The target is a bacteriophage CI repressor N-terminal domain-containing protein from Pseudoalteromonadaceae: MFKKQDKQLTAQQQHVKDVFRRVCLAYQLNNNAELERHLGLSTSFCTARINRASLPYEVIDQTCRETGISFDQLLYGTPVKQIDGNDLLVIKNGLIKSLLELKGGGFINKADTPDDIENLAKIQAASIEHELNLHWTKNKKDSA

The starting design is an 83-residue minibinder: DDATASLLISVLYFETKDDTYFLRIRLRYNPDTQTLRLELRVVRINKKGEPEVVIEGSATLGNFLLSPGKLPPEFSAERKKRR

A model of the two together, with the target as the first chain:
């Protein structure tokens, strides 16, 4: 009995395949074999996960940390969000708010190393992301 | 043309007897990578007014498509070093 593989994957298998494709794009790699070598994964790691419909959360997490692409974008392929000048104002206000909170809390007292500065940037980025999410949630409710 | 949006904020960080330190914060959009980044620099200004980047770090805010159009006045494709 011959089972022909016509690229007929279940929806769940296709989802895993799409995740690996987005991970490859995040690292600017051309295929899953290059990804396996880049990450030190076993040969056929990607194929095995696809066949089992097993989401590679550990790979997604590593990719998110190393490339800066969001977990949600890697996992679900969330479209790149379109932003405009109003969104930039929200971002600016989040940055200012973050600076006031960090200064008032004493977190800006001393940043002696590159790691300290990078952590400040990450804290500010998280605060800005929070303000953007609040803004976008309000816009969806207003559009309804 | 290049839809580069940049915001630069300099905040007095602290002063010593000989030097003034600023925290320079740049929010920069790169249309080629669709990446919005937050870049921080600690800049030391000596008594001669000469700046030196002492420490820097950055974080990716996210990937976005910036719509063409008029930027808020605080943002520009490229602002002068001041402000």
């Amino acid at each position: 009995m011959f089972k022909k593989q016509d690229k007929q994957l279940t929806a769940q298998q296709q989802h895993v395949k799409d995740v690996f494709r987005r991970v490859c794009l995040a690292y600017q790699l051309n295929n899953n074999a290059e990804l396996e070598r880049h990450l030190g994964l076993s040969t056929s790691f990607c194929t095995a996960r696809i066949n089992r419909a097993s989401l590679p959360y550990e790979v997604i997490d590593q990719t998110c940390r190393e490339t800066g692409i969001s977990f949600d974008q890697l996992l679900y392929g969330t479209p790149v969000k379109q932003i405009d000048g109003n969104d930039l104002l929200v971002i600016k206000n989040g940055l200012i708010k973050s600076l006031l909170e960090l200064k008032g809390g004493g977190f800006i007292n001393k940043a002696d190393t590159p790691d300290d500065i990078e952590n400040l940037a990450k804290i500010q980025a998280a605060s800005i992301e929070h303000e953007l999410n609040l803004h976008w949630t309000k816009n969806k409710k207003d559009s309804a | 043309d290049d839809a580069t949006a940049s915001l630069l904020i300099s905040v007095l960080y602290f002063e010593t007897k000989d030097d003034t330190y600023f925290l320079r914060i740049r929010l920069r959009y790169n249309p080629d990578t669709q990446t919005l980044r937050l870049e921080l620099r600690v800049v030391r200004i000596n008594k001669k007014g000469e700046p030196e980047v002492v420490i820097e770090g950055s974080a990716t805010l996210g990937n976005f498509l910036l719509s063409p159009g008029k930027l808020p006045p605080e943002f520009s494709a490229e602002r002068k070093k001041r402000r």

The binder's strands lie across target helices bearing L88, K92, L95, L99, I117, A121 and I128, while binder residues 65 and 67 pair with the backbone of the target's K81–I83 strand. All structures and binding effects here are computed predictions, not measurements. Each mutant is made from the best design so far, and mutations always refer to the binder.

## Mutant 1

Q: Binder I25 rests against target L95 and L99. Does I25->V cost us anything in binding?

A: No, predicted binding holds. Valine reaches both leucines, so the missing methyl group seems dispensable. With no gain, I25 stays.

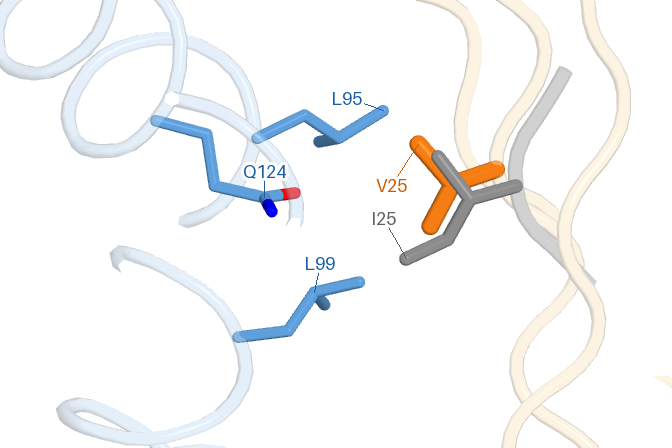
I25->V, with the old side chain gray, the new one orange, and target L95, L99 and Q124 blue. In every panel, a dashed line is a polar contact in that particular model; the text follows the consensus of the predictions, so the two can differ.

## Mutant 2

Q: Binder L38 contacts target A121 and Q124, and binder E74 forms a salt bridge with target K92. How would L38->A with E74->P change engagement?

A: Predicted engagement weakens greatly, leaving no reliable complex. Alanine may leave a cavity, while proline removes a charge and constrains the loop. Either could be responsible, and neither is kept.

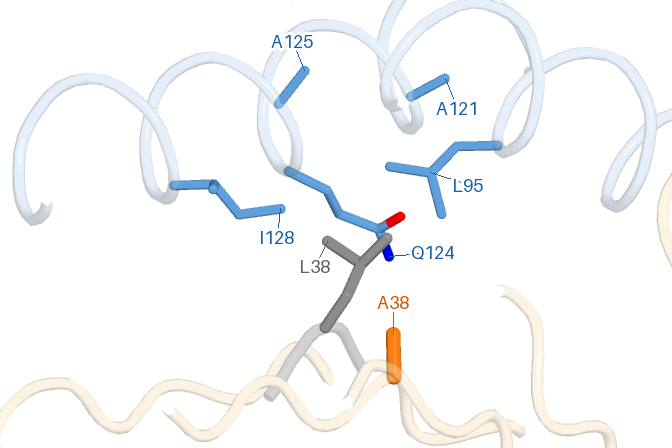
L38->A beside target L95, A121 and Q124.

## Mutant 3

Q: Binder G57, in the fourth strand, grazes target I117 and E118. Is G57->N enhancing, neutral or detrimental for affinity?

A: Strongly detrimental in the prediction, with no convincing placement of the binder. The target helix probably passes too close to admit the side chain, so glycine stays.

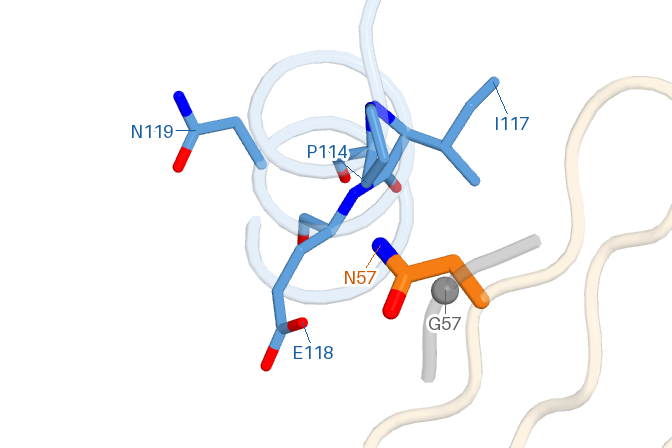
G57->N laid onto the earlier design's pose, near target I117 and E118.

## Mutant 4

Q: Binder L65 makes backbone hydrogen bonds with target K81 and I83 and leans on Q82. Does L65->E cost us any binding?

A: Yes, predicted binding falls sharply and the pose becomes uncertain, so leucine stays. Glutamate could make the same backbone bonds, which suggests that its charge or weaker preference for strands is the trouble.

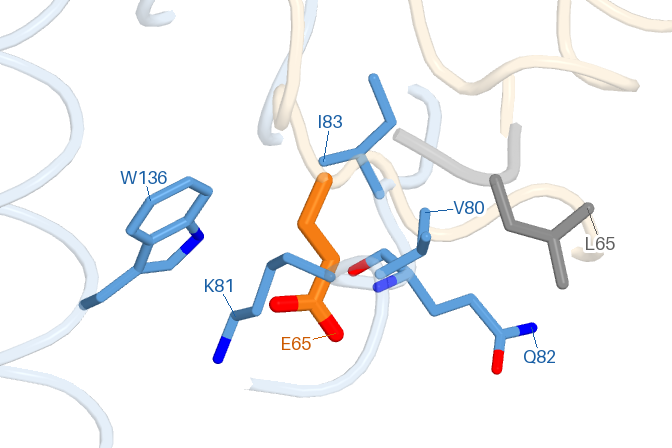
L65->E laid onto the earlier design's pose, along target V80 to I83.

## Mutant 5

Q: Binder G57 lies just within reach of target I117 and E118. How would G57->Y change engagement?

A: Modelled engagement is far weaker, with no dependable pose, and tyrosine is dropped. An amide and an aromatic ring both fare badly here, pointing to a lack of room.

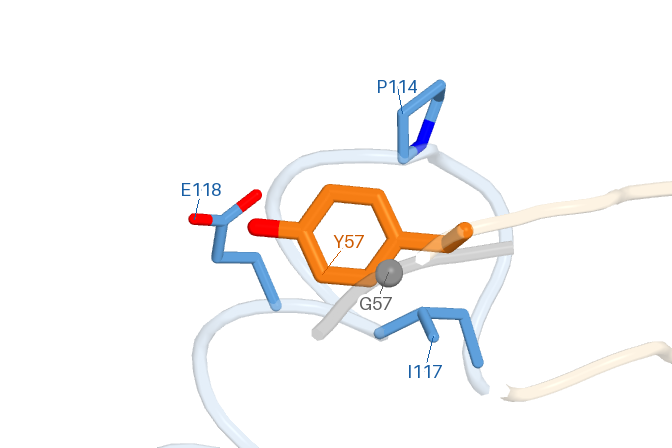
G57->Y laid onto the earlier design's pose, near target P114, I117 and E118.

## Mutant 6

Q: Binder N63 sits in a loop against target I69. Classify the effect of N63->I on affinity: enhancing, neutral or detrimental?

A: Detrimental, by a large predicted margin, and no clear binding arrangement emerges. Isoleucine lacks side-chain hydrogen bonding and may suit the loop's shape poorly. Asparagine stays.

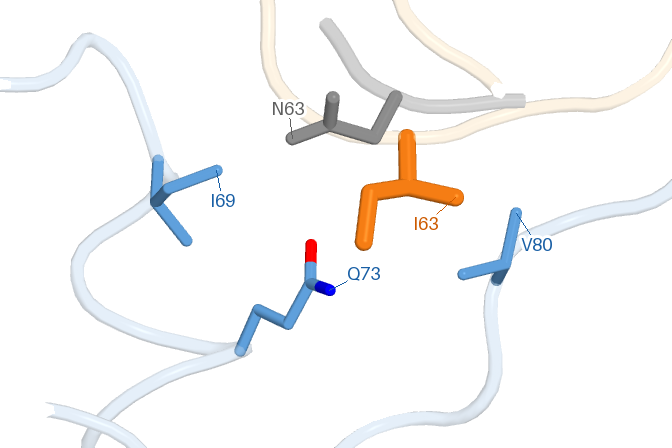
N63->I laid onto the earlier design's pose, near target I69, Q73 and V80.

## Mutant 7

Q: Binder I25 touches target L95 and L99, while binder E74 pairs with target K92. Do I25->S and E74->T together cost us binding?

A: Yes, much predicted binding is lost, and the binder cannot be placed reliably. Reduced nonpolar contact or removal of the salt bridge could explain it, but this pair cannot separate them. It is set aside.

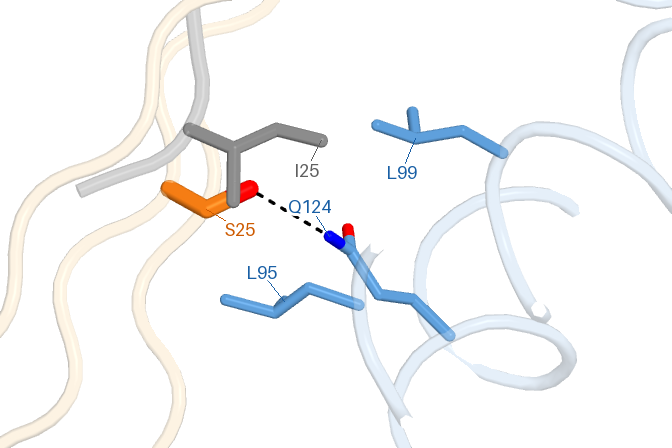
I25->S near target L95, L99 and Q124.

## Mutant 8

Q: Binder Y13 lies against target I108 and hydrogen-bonds to the backbone of I108 and A111, while binder F14 has no consistent partner. How would Y13->I with F14->S change engagement?

A: They strengthen predicted engagement, and both are carried forward. Binder I13 now meets target N109, binder L40 reaches target I117, and binder N63 hydrogen-bonds to the target backbone at G68 and S70. Shedding two rings may let the binder settle differently, though neither mutation can be credited alone.

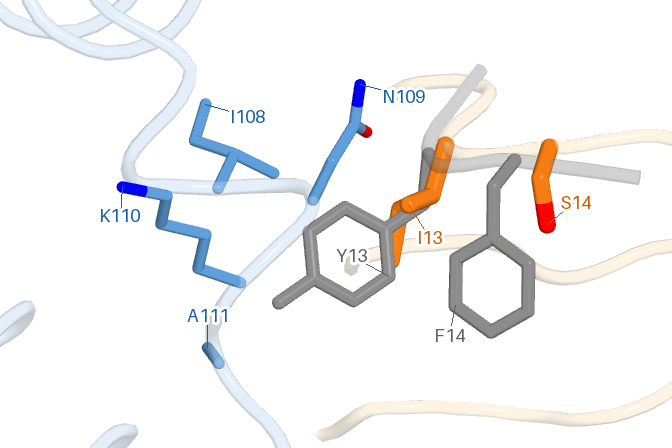
Y13->I and F14->S with target I108, N109, K110 and A111.

## Mutant 9

Q: Binder L61 sits against target A125 and I128. Is L61->F enhancing, neutral or detrimental?

A: Enhancing, as computed, so F61 joins the best design so far. The ring keeps both contacts and adds target E129, probably covering the helix more fully. Binder V11 gains target K103, binder N63 trades target G68 and I69 for T78 and V80, and binder L27 loosens from target I91.

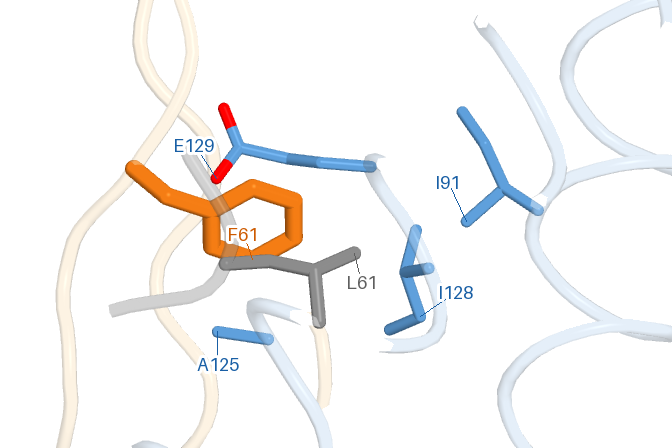
L61->F with target A125, I128 and E129.

## Mutant 10

Q: Binder L65 pairs with the backbone of target K81 and I83, and binder L66 nestles against target I83 and L88. Does L65->M with L66->R cost us anything?

A: Yes, predicted binding drops steeply with no trustworthy pose, so both leucines stay. Placing arginine's charge against nonpolar residues is a plausible cause, although methionine may contribute.

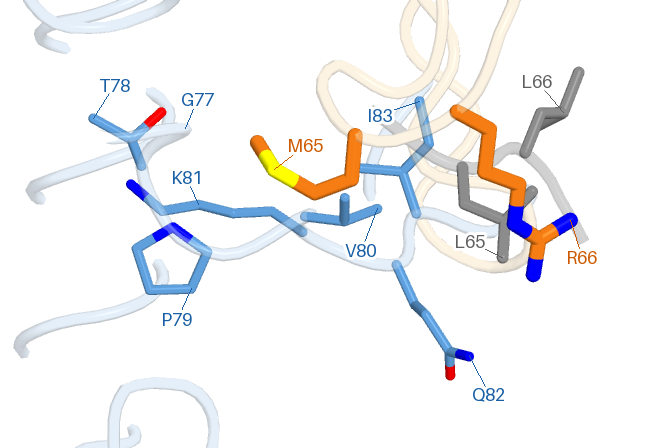
L65->M and L66->R laid onto the earlier design's pose, along target G77 to I83.

## Mutant 11

Q: Binder L65 holds target K81 and I83 through its backbone. How would L65->I change engagement?

A: It leaves predicted engagement about unchanged and is not adopted. Isoleucine preserves the backbone bonds and touches target V80 and Q82. Given the glutamate result, a nonpolar, strand-friendly residue seems to be what matters.

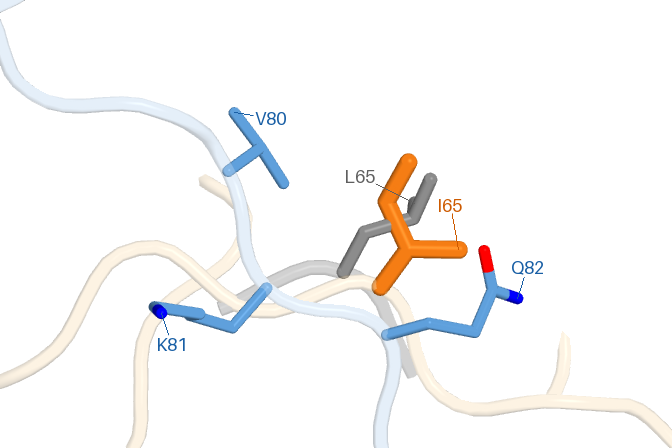
L65->I beside target V80, K81 and Q82.

## Mutant 12

Q: Binder L38 fits among target L95, A121 and Q124. Classify L38->F: enhancing, neutral or detrimental?

A: Severely detrimental to predicted affinity, with no credible complex. The ring is probably too bulky for this space between helices, and leucine remains.

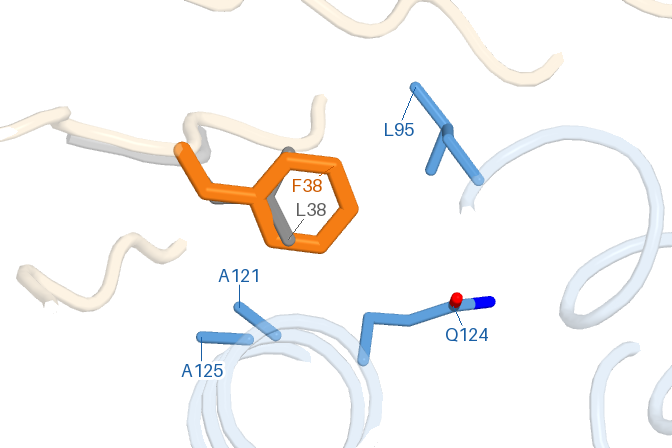
L38->F among target L95, A121, Q124 and A125.

## Mutant 13

Q: Binder T60 only brushes target G68. Does T60->K cost us any binding?

A: No, binding is expected to hold, but without a gain threonine stays. Lysine finds no lasting partner, suggesting a peripheral position. Binder N63 loses its hydrogen bond to target T78 at no evident cost.

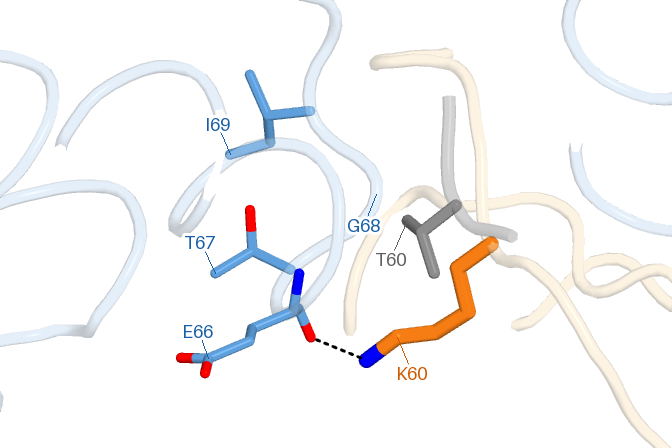
T60->K near target E66, T67, G68 and I69.

## Mutant 14

Q: Binder T33, in a loop, skims target L25, A26 and Q28. How would T33->V change engagement?

A: Modelled engagement stays much the same, and valine is not kept. It only grazes target G68, while binder V11 loses target K103. This loop position probably contributes little either way.

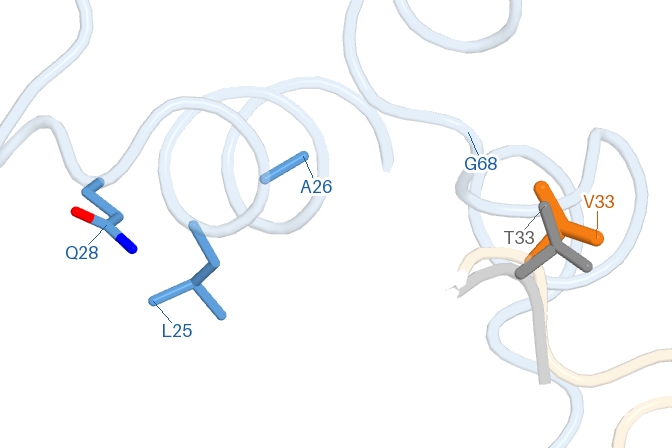
T33->V with target L25, A26, Q28 and G68.

## Mutant 15

Q: Binder I25 still lies against target L95 and L99. Is I25->S alone enhancing, neutral or detrimental?

A: Enhancing, by prediction, and it is carried forward. Serine keeps both leucine contacts and adds a hydrogen bond to target Q124, a likely source of the gain. Binder L7 gains target L95 and binder I9 gains target I96 and L99, while binder V11 and I13 give up contacts. This casts suspicion on E74->T in mutant 7, although the surrounding design has since changed.

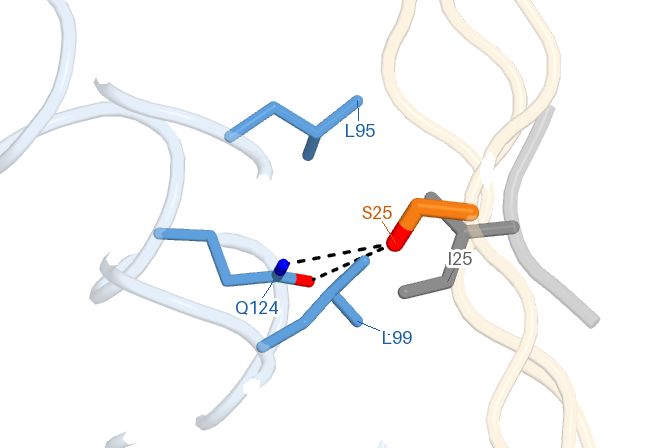
I25->S with target L95, L99 and Q124.

## Mutant 16

Q: With S25 in place, binder L38 still contacts target L95, A121 and Q124. Does L38->F cost us binding in this setting?

A: Yes, the predicted loss is large, and leucine stays. The ring additionally reaches target A125 and I128, but binder S25 loses its bond to target Q124 and binder L7 leaves target L95. The extra bulk appears to disturb its neighbors' fit.

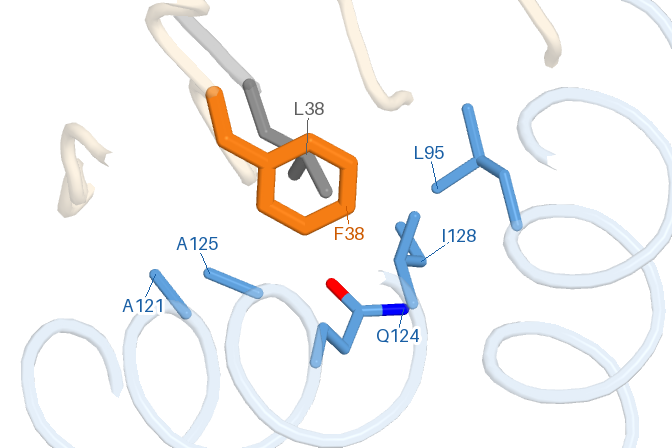
L38->F with target L95, A121, Q124, A125 and I128.

## Mutant 17

Q: Binder L27 lightly touches target I91 and L95, while binder F64 sits among target K81, I83, L132 and W136. How would L27->D with F64->Q change engagement?

A: They weaken predicted engagement drastically, leaving no well-defined pose, and are discarded. Both put polar groups into largely nonpolar surroundings, so either may be to blame.

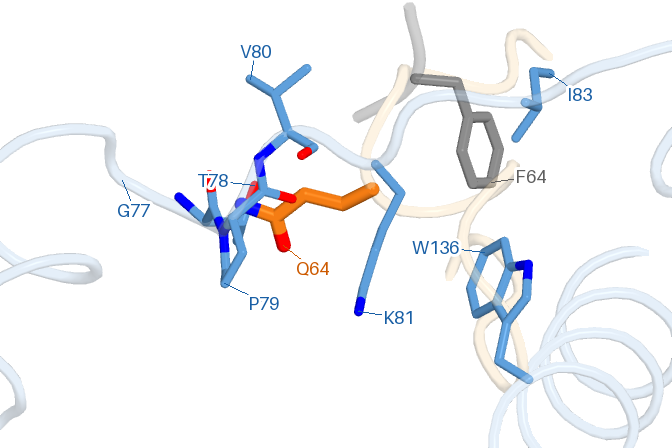
F64->Q laid onto the earlier design's pose, near target K81, I83 and W136.

## What the target wants

The best design overall is mutant 15, which carries Y13->I, F14->S, I25->S and L61->F and is predicted to bind far better than the start: DDATASLLISVLISETKDDTYFLRSRLRYNPDTQTLRLELRVVRINKKGEPEVVIEGSATFGNFLLSPGKLPPEFSAERKKRR

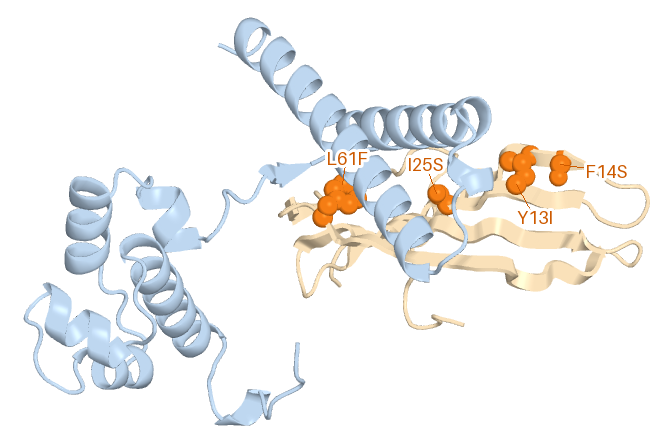
The final complex, with the target pale blue, the binder pale orange, and side chains that differ from the start as orange spheres.

The predictions favor a mostly nonpolar binder face, with L7, I9, L38 and L40 against the target helices and F64, L66 and F75 covering target I83, L88 and W136. Size preferences are local: binder position 61 benefits from phenylalanine, position 38 prefers leucine, and position 57 does best as glycine. Smaller residues at 13 and 14 are favored as a pair.

Favored polar residues have specific partners: binder S25 with target Q124, binder N63 with the target backbone, and probably binder E74 with target K92. Binder position 65 pairs with the target strand about equally well as leucine or isoleucine.

The predictions argue against added bulk at binder positions 38 and 57, isoleucine at 63 and glutamate at 65. Polar or charged replacements at 27, 64 and 66, and loss of E74, also look risky, though that evidence comes only from paired mutations.